Designing a nanobody against a pyruvate/ketoisovalerate oxidoreductase domain protein

Our target is a pyruvate/ketoisovalerate oxidoreductase catalytic domain-containing protein from Methanopyri, possibly just one domain of it: MIIAIVGGRGDGFTRVLRGLRCVLEEAGHDVGVLAMPQSTGGVGRKRPDSYSWDADVVIATTDRCSACDVALILSKHGSCVNAPEAVFDSDNPTFSGFEPPERWVPVPCRRVASEARAPVVPGLVLLGALCALKDLCSPDDIEKGLVEAEGPVGAVSARAALAGWEYVRGRI

Our starting nanobody, numbered sequentially along its chain, is: EVQLQASGGGLVQAGGSLRLSCAASRSISSMTALGWYRQAPGKQRELVASIIGSSFILYPDSVKGRFAISRDNAENTVYLQMNSLKPEDTAVYYCNTYMGRREWFWGQGTQVTVSS

Computed backbone of the complex, before any changes:
């Protein structure tokens, strides 16, 4: 399975990549990454595609993959992603007036996080939503994986992801 | 396979209370999520309450402070206490469980009708 993370704003992008990797590893997936988190002020650099043949999940940036199985879309700024399925932040203004493909799931990330009394971190809400959409992990995997990725702050961040997970679970 | 039987619905006046029950055919102590959903005619199904993982409880703002989800592991039963009921709460109420590994189970619904 190829998961694309689509967006362009540094710290949110890196946090989502690290969190998703740790959650999927906690769920028992062999995870490959086609691109490392960017550490140079959000400047995107092309990197060679690399992943293990025995990885069952590969996380890619928009610069690494012309097609994917599912996308996590933070904002509508990136290159065209050929994704049959996606989760996207419908509260993000870059999606104003956007008519999504049928299997792209709008997630109102600000509302979902607020109802959960969680930090408004759209990338983590979408992380949970993706896990439910593709049945990639359990709530326990989300909690443990985000603590592994972020330390003690991960317990608070997990609330955002669990709320996103529930939002999609109820709709599928 | 888990069978879920929701009950406790009925007709109630606005401002009244009801308690819904959802009996499970298997132990609920191993279930990773337990939830109540509702669907009014011509509307999309919506979340009412959820227990996620060990202790995370989620309510939408429309019911927060009025409804309470709880569980009784010894009786394999999930409850929804509904207080200060409004006509807008009229719907069919469904319970749902997630067992992990793509095992999602939905109960048959119970009708709740709130009259003014």
């Amino acid at each position: 399975m190829i998961i694309a993370i689509v967006g362009g704003r540094g710290d949110g992008f890196t946090r989502v990549l690290r969190g998703l990797r740790c959650v999927l590893e906690e769920a028992g997936h062999d995870v490959g990454v086609l691109a490392m988190p960017q550490s140079t002020g959000g400047v995107g650099r092309k990197r060679p595609d690399s992943y293990s043949w025995d990885a069952d999940v590969v996380i890619a940036t928009t610069d690494r993959c012309s097609a994917c199985d599912v996308a996590l879309i933070l904002s509508k700024h990136g290159s065209c992603v050929n994704a049959p399925e996606a989760v996207f932040d419908s509260d993000n203004p870059t999606f104003s007036g956007f008519e999504p493909p049928e299997r792209w799931v709008p997630v109102p990330c600000r509302r979902v996080a607020s109802e959960a009394r969680a930090p408004v971190v759209p990338g983590l809400v979408l992380l949970g939503a993706l896990c439910a959409l593709k049945d990639l992990c359990s709530p326990d995997d989300i909690e443990k994986g985000l603590v592994e990725a972020e330390g003690p702050v991960g317990a608070v961040s997990a609330r955002a992801a669990l709320a996103g997970w529930e939002y999609v679970r109820g709709r599928i | 396979e888990v069978q879920l039987q929701a009950s406790g619905g009925g007709l109630v006046q606005a401002g009244g209370s009801l308690r819904l029950s959802c009996a499970a055919s298997r132990s609920i102590s191993s279930m990773t999520a337990l939830g109540w959903y509702r669907q009014a005619p011509g509307k999309q199904r919506e979340l009412v309450a959820s227990i996620i993982g060990s202790s995370f409880i989620l309510y939408p703002d429309s019911v927060k402070g009025r409804f309470a989800i709880s569980r009784d592991n010894a009786e394999n039963t999930v409850y929804l206490q509904m207080n200060s009921l409004k006509p807008e709460d009229t719907a069919v109420y469904y319970c749902n469980t997630y067992m992990g590994r793509r095992e999602w189970f939905w109960g048959q619904g119970t009708q709740v009708t709130v009259s003014s």

Every structure and effect here is a computed prediction, and none is confirmed by experiment.

We begin with G53R, in CDR2, which is predicted to impair binding. The original glycine only grazes the target's Pro139 and Asp140, and with arginine the binder has no reliable placement. A positive charge beside an aspartate looks attractive, but the long side chain may not fit. The starting design remains our template, the best so far and the basis for the next change.

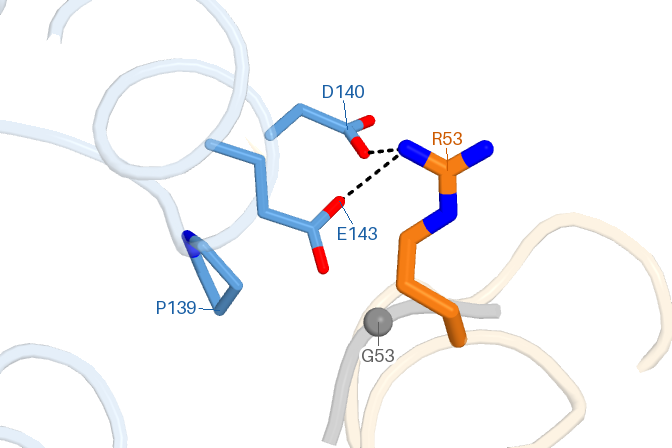
G53R near the target's Pro139, Asp140 and Glu143, with the old side chain gray, the new one orange and target residues blue. In every panel, a dashed line is a polar contact in that particular model; some don't hold up in repeat predictions, and the text doesn't count them.

Round two makes W104D in CDR3, and predicted binding is improved. The tryptophan rests against the target's Trp165 and Arg169, whereas the aspartate forms a salt bridge with Arg169. The binder's Tyr98 also gains a hydrogen bond to the backbone of target Cys137, and its Arg101 reaches target His29 and Leu136, although its Ser50 loses packing on target Glu166. Charge pairing and a resettled loop may both contribute. This becomes the template.

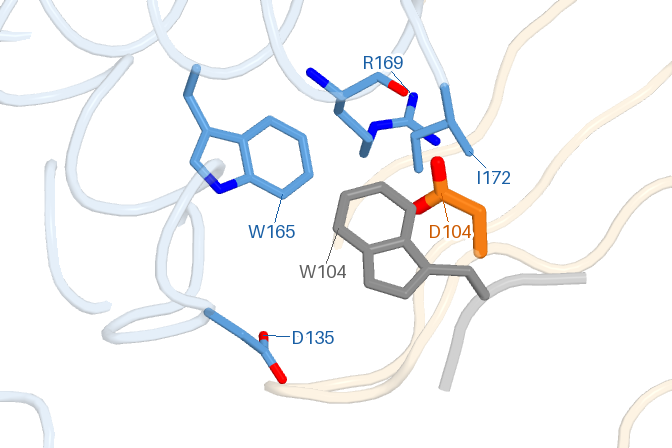
W104D with the target's Asp135, Trp165, Arg169 and Ile172.

Next comes Y98E, also in CDR3, which is predicted to be severely damaging. Besides its bond to Cys137, the tyrosine lies against the target's Ser138, Pro139 and Trp165. With glutamate, no trustworthy complex emerges. The likely problem is that a charged group replaces a ring on a largely nonpolar surface. We keep the tyrosine.

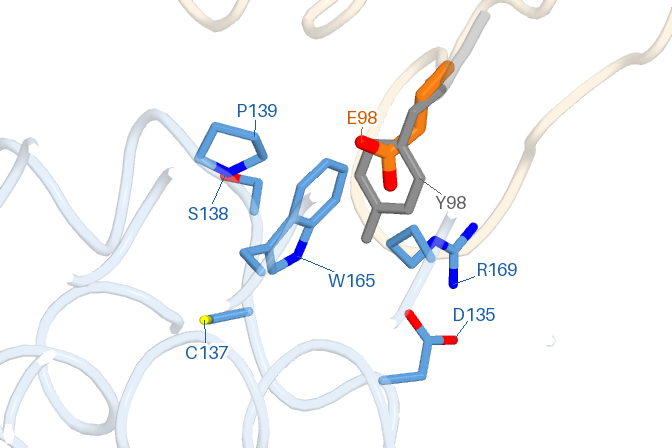
Y98E amid the target's Asp135, Cys137, Ser138, Pro139, Trp165 and Arg169.

One position along, M99K is predicted to strengthen binding. The methionine has no consistent contact, and the lysine merely brushes the target's Ser138. Meanwhile, the binder's Tyr37 loses packing on target Gly170, and its Tyr98 loses the bond to Cys137. These contacts do not explain the gain, though a positive charge may suit the acidic residues in this region of the target. Lys99 joins the template.

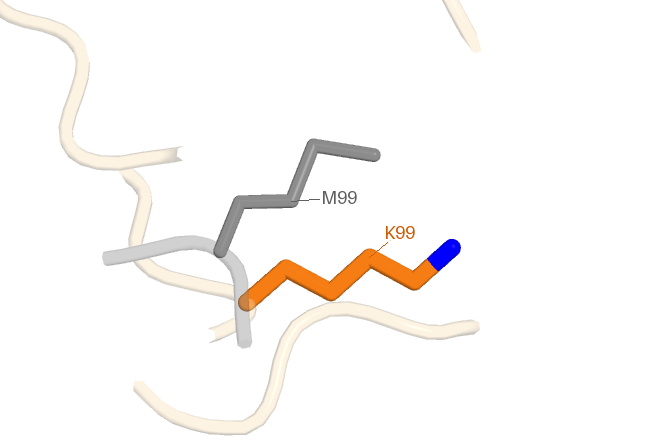
M99K, with no target residue close enough to be drawn.

In round five, Y98W is predicted to weaken binding. In this template the tyrosine touches the target's Ser138, Pro139, Trp165 and Arg169. Tryptophan keeps only the last two, and the salt bridge from binder Asp104 to Arg169 disappears. Taken with the glutamate result, this suggests that the site favors a ring of tyrosine's size and shape, so Tyr98 stays.

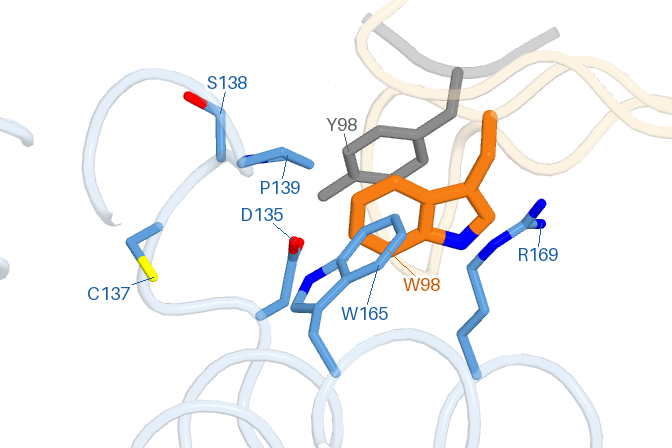
Y98W beside the target's Asp135, Cys137, Ser138, Pro139, Trp165 and Arg169.

Back in CDR2, L58G is predicted to impair binding greatly. The leucine sits against the target's Ala116 and Glu166, and without it the binder finds no dependable pose. Glycine removes that packing and loosens the backbone, and either could be costly. The template keeps its leucine.

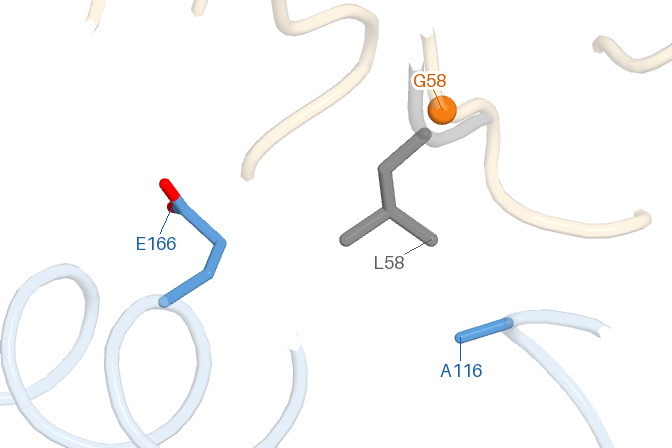
L58G, laid onto the earlier design's pose, with the target's Ala116 and Glu166.

Round seven tries R101N in CDR3, and predicted binding is sharply reduced. The arginine hydrogen-bonds to the target's His29 and to the backbone of Asp135 and Leu136, and it also packs against those two residues. Asparagine hardly reaches Asp135. The binder's Arg102 picks up contact with Asp135, but that apparently cannot replace the lost hold on this target loop. We discard the change.

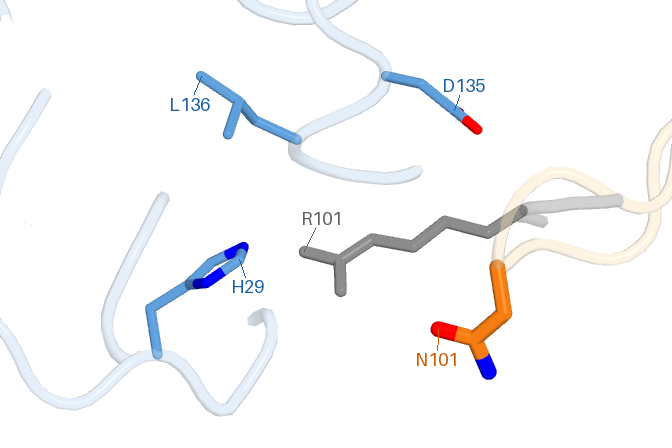
R101N with the target's His29, Asp135 and Leu136.

Turning to CDR1, A33E is predicted to be highly damaging. The alanine's methyl group rests on the target's Trp165, and the glutamate variant cannot be placed with confidence. A larger, charged side chain probably crowds the ring, and it may also repel the target's Glu166. Ala33 is retained.

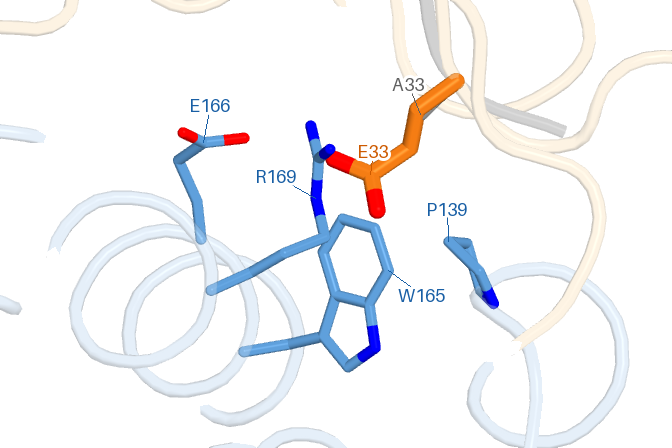
A33E, laid onto the earlier design's pose, with the target's Pro139, Trp165, Glu166 and Arg169.

At the neighboring position, T32S is predicted to be advantageous. Threonine contacts the target's Pro139 and Asp140, while serine contacts Pro139 and Trp165. The binder's Arg101 gains a hydrogen bond to the backbone of target Leu133, but hydrogen bonds from binder Tyr37 to target Arg169 and from binder Ser54 to target Glu143 are lost. With so mixed a picture, we can only suggest that dropping a methyl group lets CDR1 settle more comfortably. Ser32 goes into the template.

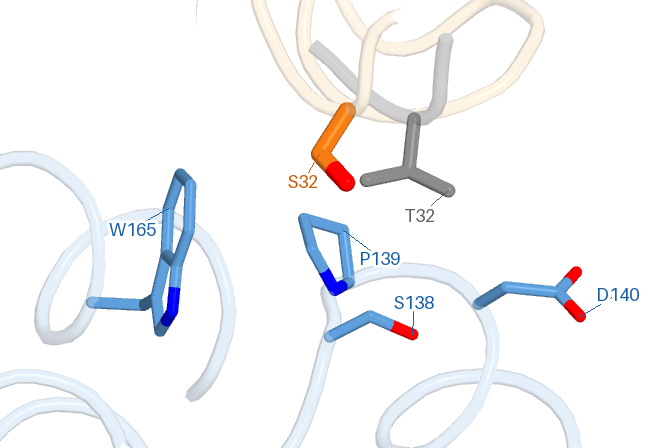
T32S with the target's Ser138, Pro139, Asp140 and Trp165.

Round ten is D104I, which is predicted to weaken binding. The aspartate makes only a glancing contact with the target's Arg169 in this template, but isoleucine makes no steady contact at all, and the bond from binder Arg101 to target Leu133 goes too. A negative charge near Arg169 may help even without a close salt bridge. The aspartate stays.

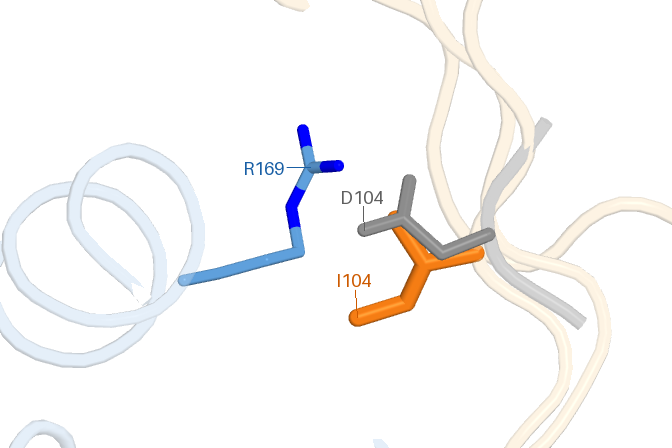
D104I and the target's Arg169.

With R101P, predicted binding is essentially unchanged. The arginine's bond to the backbone of target Leu133 gives way to proline packing against target Asp135 and Cys137. Binder Ser32 gains hydrogen bonds to target Asp140, and the backbone of binder Ser54 gains one to target Glu143. So position 101 can do without a positive charge. Perhaps what matters is staying engaged with this stretch of the target, which proline manages and asparagine scarcely does. The template is left as it is.

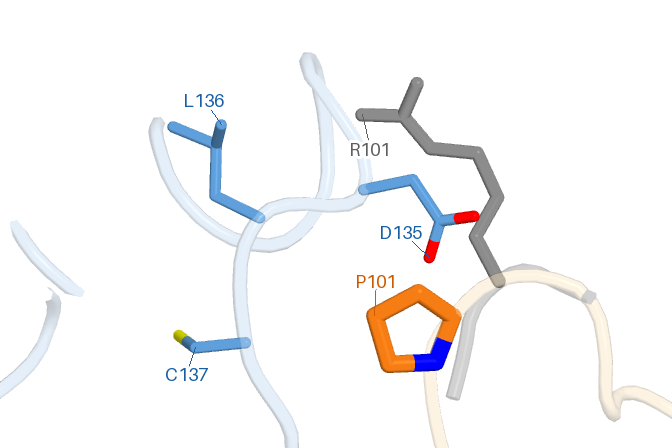
R101P, with the old binder laid onto the new pose, beside the target's Asp135, Leu136 and Cys137.

In round twelve, G53N is predicted to be tolerated, with no clear gain. Where glycine just skims the target's Pro139, asparagine packs against it and hydrogen-bonds to its backbone and to target Glu143. Other contacts come and go: binder Tyr37 regains its bond to target Arg169, for example, while binder Ile52 loses contact with target Trp165. There seems to be room for a modest polar side chain, unlike arginine, but added bonds need not mean a better design. We stay with glycine.

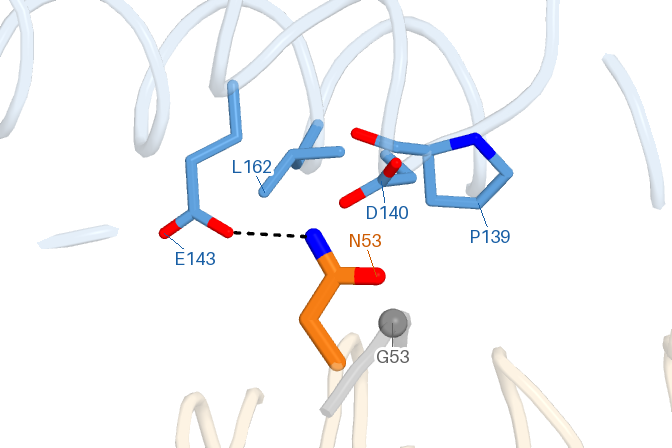
G53N with the target's Pro139, Asp140, Glu143 and Leu162.

D104W restores the original tryptophan and is predicted to impair binding. The aspartate's light touch on the target's Arg169 is exchanged for packing on target Ile172, and binder Arg101 again loses its bond to target Leu133. Both hydrophobic residues tried here fare worse than aspartate, which supports a preference for negative charge. Asp104 remains.

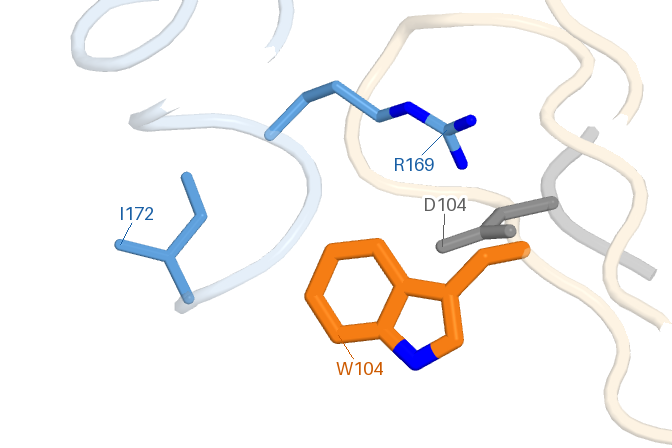
D104W with the target's Arg169 and Ile172.

Round fourteen combines S55G in CDR2 with G100R and R101P in CDR3, and together they are predicted to improve binding. Position 55 has no steady contact before or after. At position 100, a faint contact with the target's Asp135 becomes a faint one with Ser138. Pro101 trades the arginine's bond to target Leu133 for packing along Asp135, Leu136 and Cys137. The bonds from binder Ser32 and Ser54 seen in round eleven return, and binder Ile52 comes off target Trp165.

Proline alone gives much the same contacts with no predicted gain, so they do not readily account for the result, and we cannot credit any single change. All three enter the template.

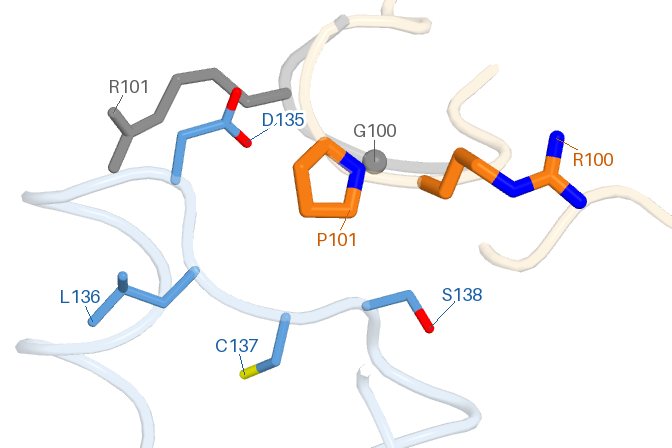
R101P and G100R, with the old binder laid onto the new pose, beside the target's Asp135, Leu136, Cys137 and Ser138.

For S50T, in CDR2, predicted binding is about the same. Serine is only just in touch with the target's Glu166, and threonine packs against it. The extra methyl group seems to fit without adding much, so we keep the serine.

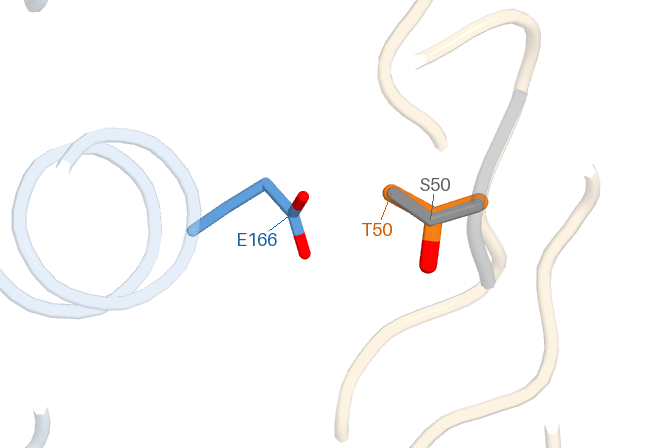
S50T and the target's Glu166.

The best design is therefore the template from round fourteen, carrying T32S, S55G, M99K, G100R, R101P and W104D. It has a confidently modelled interface and is predicted to bind far better than the start. Its sequence is: EVQLQASGGGLVQAGGSLRLSCAASRSISSMSALGWYRQAPGKQRELVASIIGSGFILYPDSVKGRFAISRDNAENTVYLQMNSLKPEDTAVYYCNTYKRPREDFWGQGTQVTVSS

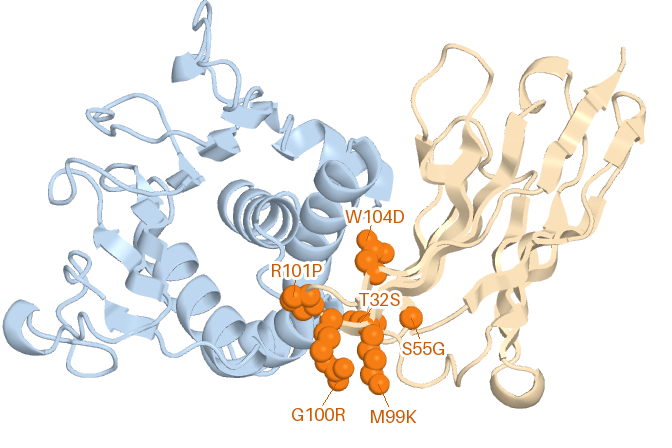
The whole final complex, with the target pale blue, the binder pale orange and the side chains that differ from the start as orange spheres.

So what does this target want? The predictions favor close packing around its Pro139 and Trp165, with tyrosine at binder position 98, a small alanine at 33 and serine at 32. They favor leucine at 58, against the target's Ala116 and Glu166, and aspartate at 104, facing its Arg169. Binder position 101 should stay in contact with the target's loop around Asp135, using arginine or proline, and lysine is preferred to methionine at 99 for less obvious reasons.

The binder's Ile52 and Phe56 add packing around the target's Leu162, while its Tyr37 and Asn96 hydrogen-bond to the target's Arg169, though none of these four is tested by a change. There is some freedom at binder positions 50, for serine or threonine, and 53, for glycine or asparagine. What the predictions advise against is glutamate at 33 or 98, tryptophan at 98, arginine at 53, glycine at 58, asparagine at 101 and a hydrophobic side chain at 104.